Biochemist: This site on an HTH tetR-type domain-containing protein is mostly helical, with greasy side chains among charged ones. How can a nanobody cover the former while accommodating the latter?

The target is: MSTPPLRKDAARNWRHIVEIARQYVDDGKSLQLNDVARTASIGVATVYRHFPTPEALLETVALPTIEKLLRRAEHALAEDDPWMALREFLAAVIEVLLTDPAVPPVFAAATDTLEHTGDLKRRLATAFAELLARAHAAGVIDSGVTESDMTPLMCGIAYAANIQSALDPTERATLGLRYLDLLLTGLHRP

The starting nanobody is: EVQLVESGGGVVQPGGSLRLSCAASGDSLIYIFVYWYRQAAGIERELIASIDYNDDTVYVDSVKGRFTISRDNSENTMYLQMNSLRAEDTGLYYCASYAYNEETSTPLRNYWGQGTLVTVSS

The two are predicted to dock like this:
């Protein structure tokens, strides 16, 4: 007996639900499971069975970008120049914040619904702390700058670039990177 | 309780190949994200390969071009094809997946394997 078609249909439904959710998020629409079901032409019960909450679906949509960001953080950790390593990581963060609207709400959430999300967030925080510690040890960054300073500064840069409503996402990312470099010029101790 | 079970580990000479397989024991799962981890003695478990719901893959630099991650939901199996093996590839290999359980109404969960040993030596 061959594998039942239900397994292929279930896998196709998963992909379709996530594709529709990605469109909602990219269009700035509220992610509601009933609306996704309607747009996907999939029964509401089927969507809830796969994704019991909008938060679980949003995390699923964001995970590939967060995983790629972690790979970029690992690449930055392998860089021998502690200033260039830190800049590489921060640039990757700014780019993601400005180009994938699914990511900021996942980082802002008080709790994670998926265990893997929490693991990725923890590993990113560890990578940042290590990069900042290396920069301090090398004396290449202002001695008073902390991780708790940098987090709101990164958010502020992303906000500033986003209010430029005439720019497309690529132009906003370029602007965000320019703002980051202006900030880093003030912090750098070559 | 559903667990992932790895197979295909063993002893191989440098330059050799192995194919690791991973499948759920019991209930049928739909694998949404697939992960392979490697743990050498005395160090932390390292994520070496992943595949997402779009079939996009990510590899760490040390395995890129030599290893291939894949999944086959019709066969309920995940794979890691390992070519051009080196001594530094020696370690325990774990599969993991963010997956949906077809047989139950449980929430989406991470499932872990127990590991399979790969030894690369002459």
């Amino acid at each position: 007996m061959s594998t039942p078609p239900l397994r292929k249909d279930a896998a196709r439904n998963w992909r379709h639900i996530v594709e529709i959710a990605r469109q909602y998020v990219d269009d700035g629409k509220s992610l509601q499971l009933n609306d996704v079901a309607r747009t996907a032409s999939i029964g509401v019960a089927t969507v809830y069975r796969h994704f019991p909450t909008p938060e679980a679906l949003l995390e699923t949509v964001a995970l590939p970008t967060i995983e790629k960001l972690l790979r970029r953080a690992e690449h930055a950790l392998a860089e021998d120049d502690p200033w260039m390593a830190l800049r590489e990581f921060l640039a990757a963060v700014i780019e993601v914040l400005l180009t994938d609207p699914a990511v900021p709400p996942v980082f802002a959430a008080a709790t994670d619904t998926l265990e893997h999300t929490g693991d990725l967030k923890r590993r990113l925080a560890t990578a940042f702390a290590e990069l900042l510690a290396r920069a301090h040890a090398a004396g290449v960054i202002d001695s008073g700058v902390t991780e708790s300073d940098m987090t709101p500064l990164m958010c502020g840069i992303a906000y500033a670039a986003n209010i430029q409503s005439a720019l497309d996402p690529t132009e906003r990312a370029t602007l965000g990177l320019r703002y980051l470099d202006l900030l880093l010029t003030g912090l750098h101790r070559p | 309780e559903v667990q992932l079970v790895e197979s295909g580990g063993g002893v191989v000479q440098p330059g050799g190949s192995l194919r690791l397989s991973c499948a759920a024991s019991g209930d049928s799962l739909i694998y949404i994200f697939v992960y392979w981890y490697r743990q050498a003695a005395g160090i932390e478990r390292e994520l070496i390969a992943s595949i997402d719901y779009n079939d996009d893959t990510v590899y760490v630099d040390s395995v890129k071009g030599r290893f291939t991650i894949s999944r086959d939901n019709s066969e309920n199996t995940m794979y890691l094809q390992m070519n051009s093996l080196r001594a530094e590839d020696t370690g325990l290999y774990y599969c993991a997946s963010y997956a949906y359980n077809e047989e139950t109404s449980t929430p989406l969960r991470n499932y872990w394997g127990q590991g399979t040993l790969v030894t690369v030596s002459s």

Structural biologist: The structures and binding effects here are inferred by computation, not observed. Numbering is sequential along each chain, with no antibody scheme. Each round is compared with the parent, the best design so far.

Biochemist: What does lysine in place of Asp56 in CDR2 do?

Structural biologist: It comes out far behind in the prediction, with no reliable pose. Asp56 lies just within reach of the target's Lys68, so reversing the charge probably creates repulsion.

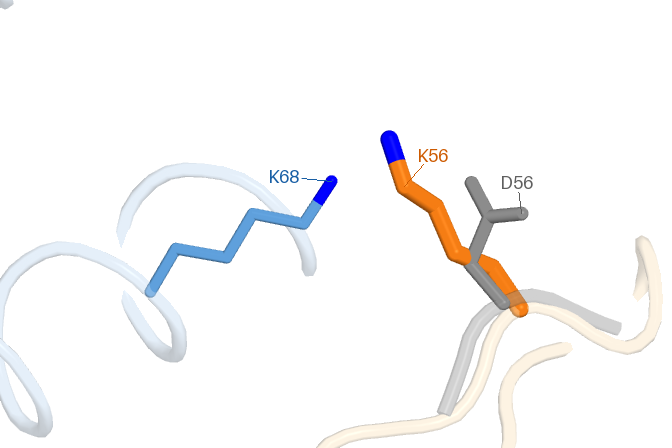
Lysine (orange, new) in place of Asp56 (gray, old), overlaid on the parent's pose beside target Lys68 (blue). In every panel, a dashed line is a polar contact in that particular model; only those that persist from model to model count as bonds in the text.

Biochemist: And leucine in place of Tyr53, also in CDR2?

Structural biologist: Predicted binding is greatly reduced. Tyr53 rests against target Val18, Thr60, Val61 and Pro64, and hydrogen-bonds to Val61's backbone. The variant's placement is uncertain, but leucine presumably cannot replace the ring and hydroxyl.

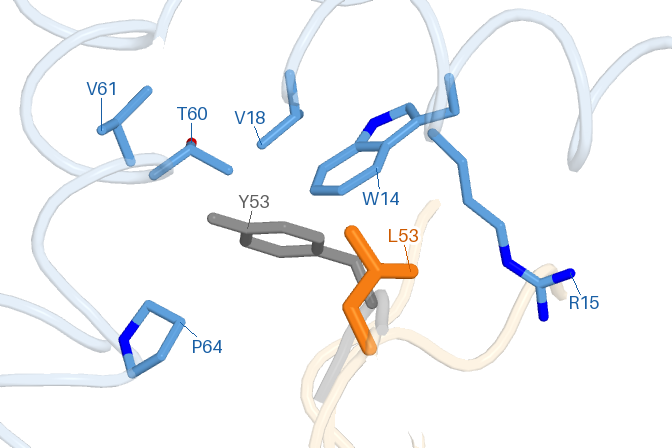
Leucine in place of Tyr53, with target Val18, Thr60, Val61 and Pro64.

Biochemist: Threonine in place of nearby Asp55?

Structural biologist: Predicted binding is essentially unchanged, so the parent stays. Aspartate only grazes target Arg15 and threonine finds no lasting partner, suggesting a peripheral position.

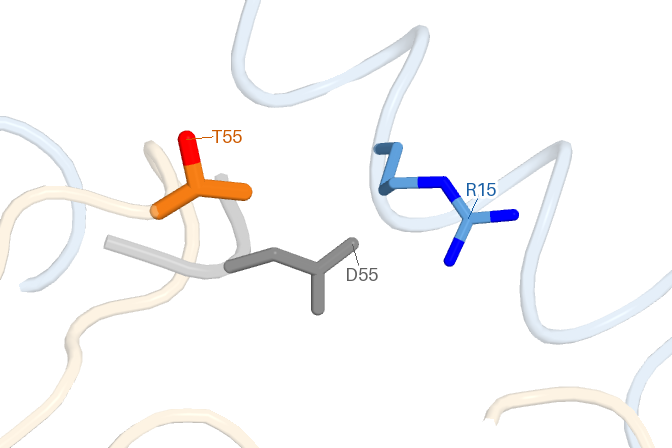
Threonine in place of Asp55, with target Arg15.

Biochemist: What about tyrosine in place of Phe33 in CDR1?

Structural biologist: It is far inferior by the score. Phe33 sits against target Thr60, Leu63 and Pro64. The variant has no convincing pose; perhaps this largely nonpolar patch cannot accommodate an added hydroxyl.

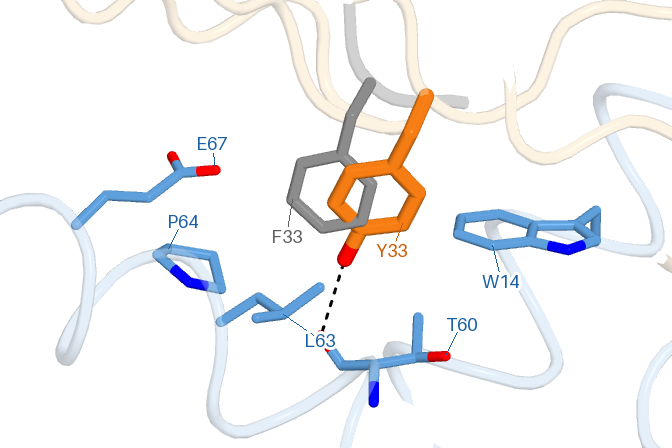
Tyrosine in place of Phe33, with target Thr60, Leu63 and Pro64.

Biochemist: Glutamate in place of Asn54 in CDR2?

Structural biologist: That is predicted to bind more weakly. Asn54 has no consistent target contact and the variant cannot be placed reliably, so contacts don't explain the loss.

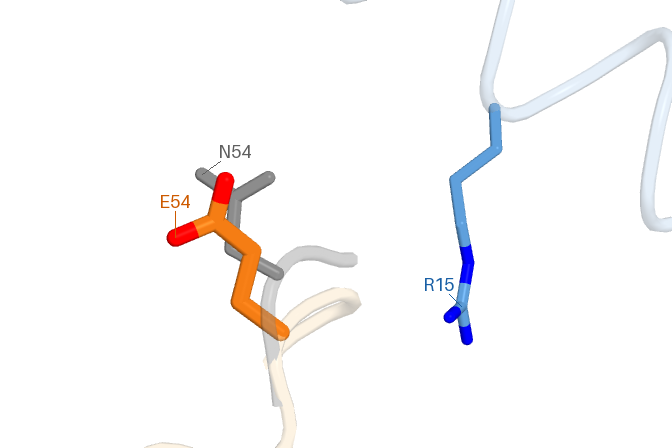
Glutamate in place of Asn54, with target Arg15.

Biochemist: How does serine in place of Thr106 in CDR3 fare?

Structural biologist: It comes out ahead in the prediction and becomes the parent. Threonine brushes target Arg49, while serine, a methyl smaller, holds no steady contact. The pose shifts and hydrogen bonds to target Arg7 disappear, leaving the gain unexplained.

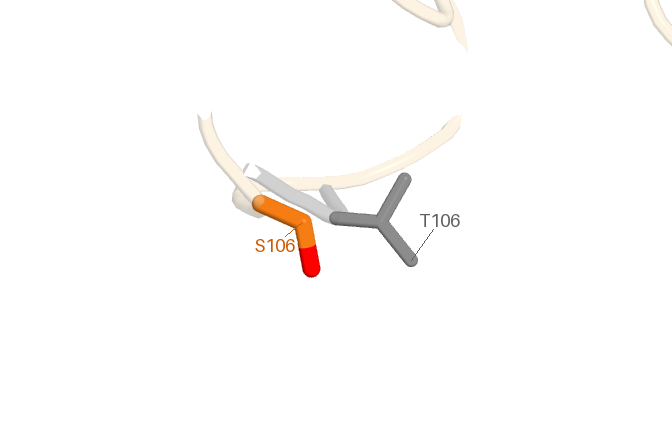
Serine in place of Thr106, with the old binder overlaid on the new pose.

Biochemist: Glycine in place of Ile32 in CDR1?

Structural biologist: The mutation is predicted to be very harmful. Ile32 leans on target Trp14, and glycine yields no dependable pose, plausibly because it removes that hydrophobic contact and loosens the loop.

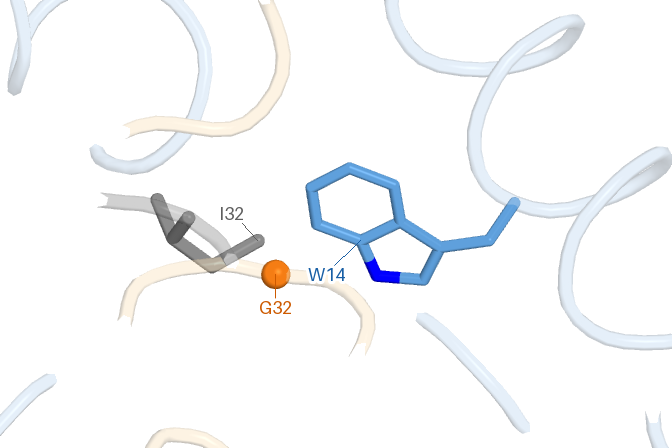
Glycine in place of Ile32, with target Trp14.

Biochemist: Alanine in place of Asp27, in the same loop?

Structural biologist: Predicted binding is reduced. Neither residue steadily touches the target. The pose moves and binder Tyr53 loses its hydrogen bond to target Thr60's backbone, so the effect may be indirect.

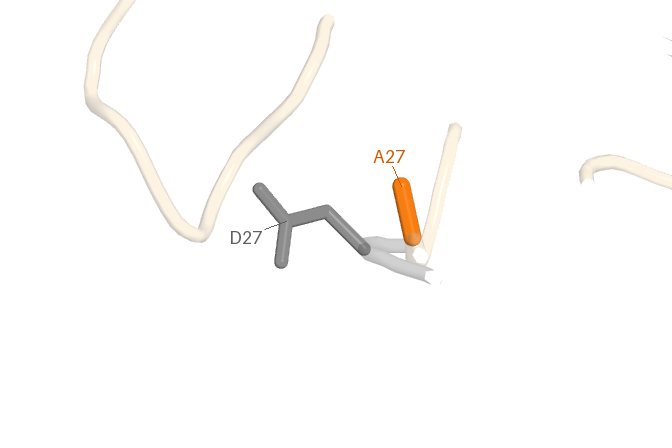
Alanine in place of Asp27, with the old binder overlaid on the new pose.

Biochemist: What happens with glycine in place of Tyr53?

Structural biologist: It is predicted to bind far more weakly, without a trustworthy pose. In this parent, tyrosine contacts target Trp14, Val18 and Pro64 and hydrogen-bonds to the backbones of Thr60 and Val61. Together with leucine's result, this suggests the site needs tyrosine's shape, its hydroxyl, or both.

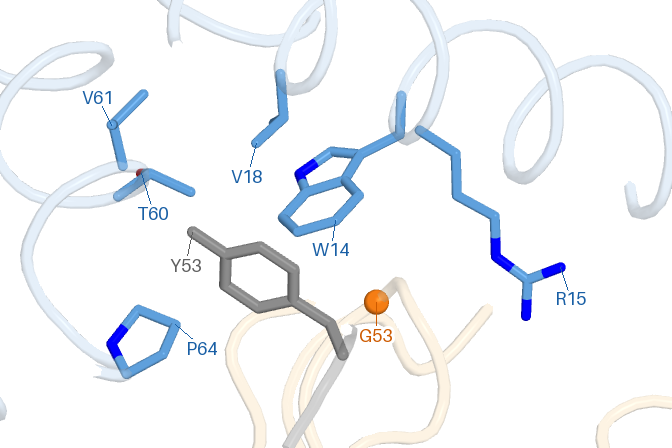
Glycine in place of Tyr53, with target Trp14, Val18, Thr60, Val61 and Pro64.

Biochemist: Serine in place of Tyr100 in CDR3?

Structural biologist: It comes out behind in the prediction. Packing against target His50 gives way to a hydrogen bond with it, the pose shifts, and binder Tyr35 loses its hold on target Glu67. The new bond apparently doesn't repay those losses.

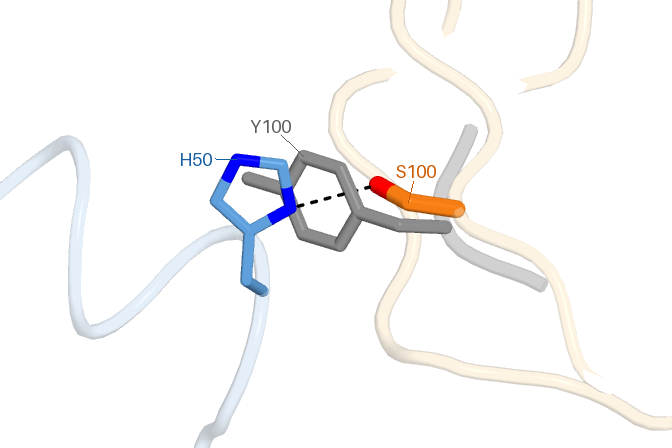
Serine in place of Tyr100 beside target His50, with the old binder overlaid on the new pose.

Biochemist: And methionine in place of Ile32?

Structural biologist: It is predicted to be harmless, but isn't carried forward. Despite a shifted pose, methionine still meets target Trp14. Given glycine's result, hydrophobic bulk seems to matter more than exact shape.

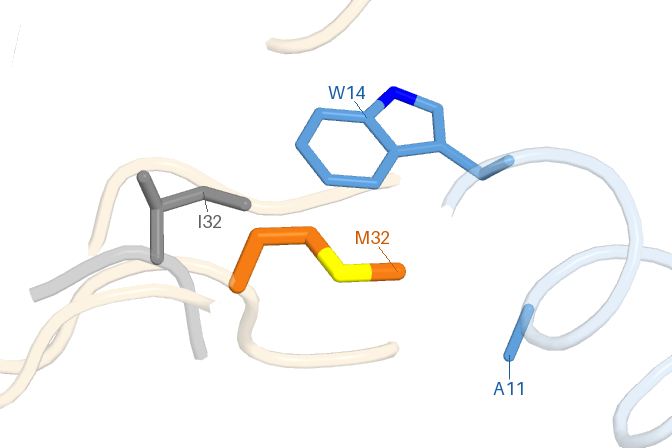
Methionine in place of Ile32, with target Ala11 and Trp14.

Biochemist: Tyrosine in place of Val58 in CDR2?

Structural biologist: Predicted binding is improved, and Tyr58 joins Ser106 in the parent. Valine scarcely reaches target Lys68 and Arg71, whereas tyrosine lies against Arg71. An aromatic ring suits arginine's flat, cationic group, which may explain the gain.

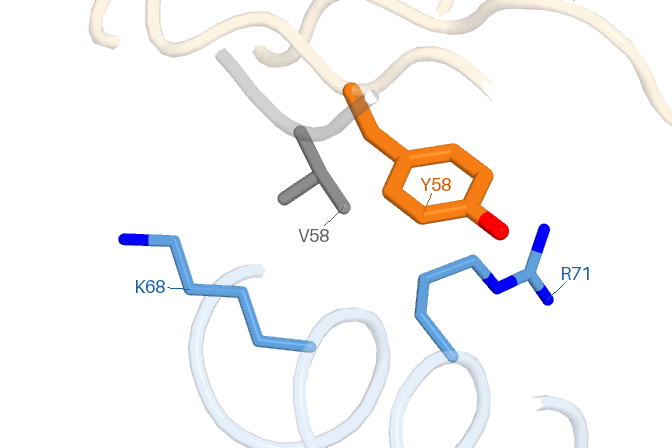
Tyrosine in place of Val58, with target Lys68 and Arg71.

Biochemist: Alanine in place of Asp55?

Structural biologist: It is about level by the score, and the parent stays. Neither residue engages the target steadily. As with threonine, binder Tyr53 loses its hydrogen bond to target Val61, so that bond alone seems dispensable.

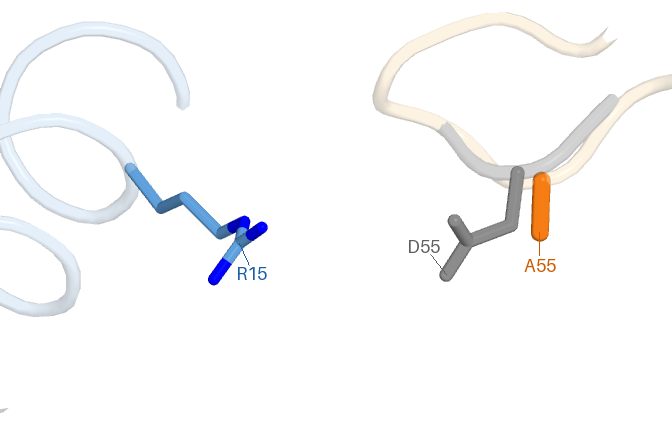
Alanine in place of Asp55, with target Arg15.

Biochemist: What about arginine in place of Tyr58?

Structural biologist: It falls far behind in the prediction, with no credible pose. The ring against target Arg71 becomes a positive charge, which Arg71 and neighboring Lys68 probably repel.

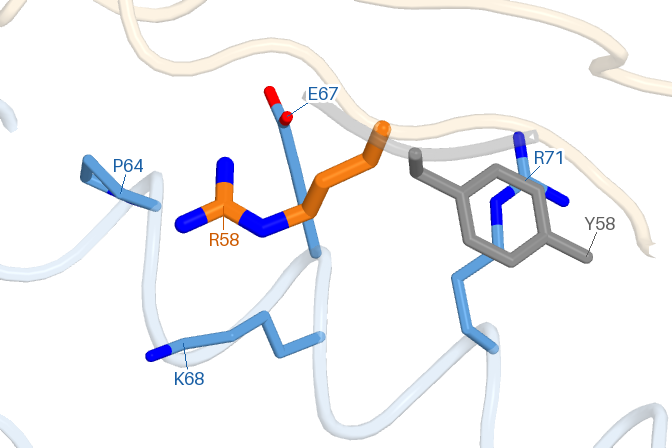
Arginine in place of Tyr58, with target Glu67, Lys68 and Arg71.

Biochemist: Glutamate in place of Ile30 in CDR1?

Structural biologist: That is inferior by the score. Isoleucine covers target Ala10 and Ala11, while glutamate keeps only Ala11, and binder Leu47 loses its packing against target Arg71. A carboxylate is probably a poor match for alanine methyl groups.

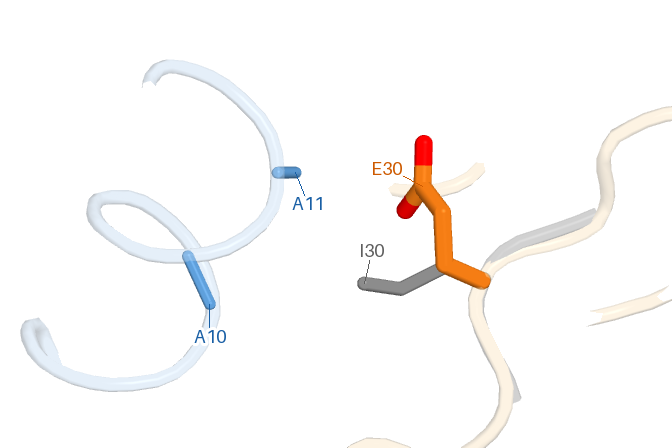
Glutamate in place of Ile30, with target Ala10 and Ala11.

Biochemist: Glycine in place of Asn110 in CDR3?

Structural biologist: It is predicted to bind more tightly and is kept. Asparagine has no stable target contact, and glycine merely skims target Glu115. However, binder Tyr100 now reaches target Trp14, and the backbone of binder Ser105 hydrogen-bonds to target His50. Glycine's flexibility may let the loop settle closer.

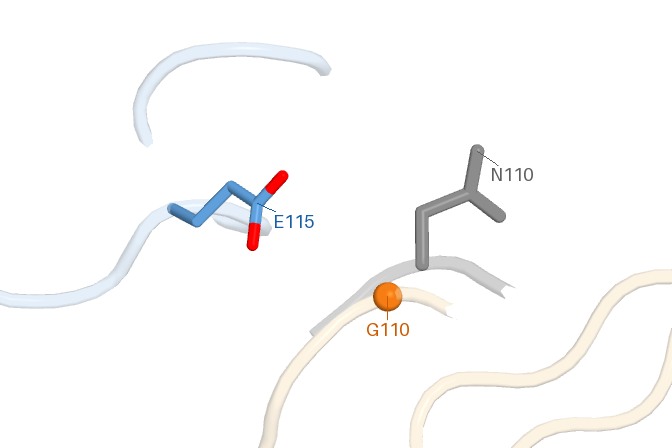
Glycine in place of Asn110, with target Glu115.

Biochemist: Which design ranks highest overall?

Structural biologist: The one combining Tyr58, Ser106 and Gly110. It comes out far ahead of the start in the prediction, with a confidently modelled interface.

Its sequence is: EVQLVESGGGVVQPGGSLRLSCAASGDSLIYIFVYWYRQAAGIERELIASIDYNDDTYYVDSVKGRFTISRDNSENTMYLQMNSLRAEDTGLYYCASYAYNEETSSPLRGYWGQGTLVTVSS

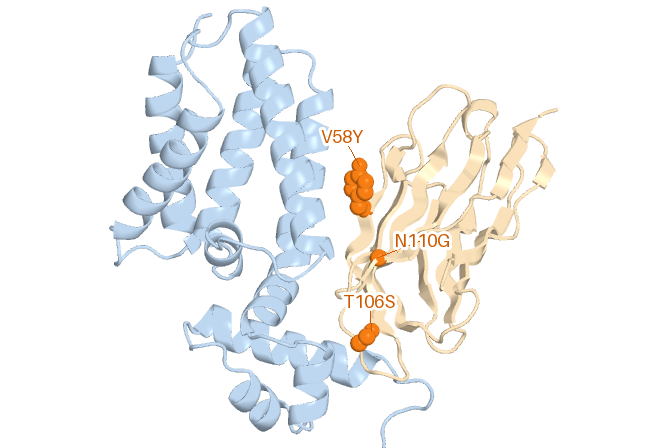
The whole complex, with the target pale blue, the binder pale orange and the mutated positions 58, 106 and 110 as orange spheres.

Biochemist: So what does this target want from a binder?

Structural biologist: The predictions favor an aromatic and hydrophobic core on the binder: Tyr53 against target Trp14, Val18, Thr60 and Pro64, Phe33 against target Leu63, and isoleucine or methionine at 32 against Trp14. Around it, they favor isoleucine at 30 beside target Ala11, tyrosine at 58 on target Arg71, and tyrosine at 100 on target His50. Small residues at 106 and 110 appear to help indirectly.

In the final model, binder Asp56 forms a salt bridge with target Lys68, and binder Tyr35 hydrogen-bonds to target Glu67 and His116, though no round tests Tyr35. Position 55 tolerates threonine or alanine.

The predictions argue against positive charge at binder positions 56 and 58, glutamate at 30 or 54, alanine at 27, an added hydroxyl at 33, and shrinking the side chains at 32, 53 or 100.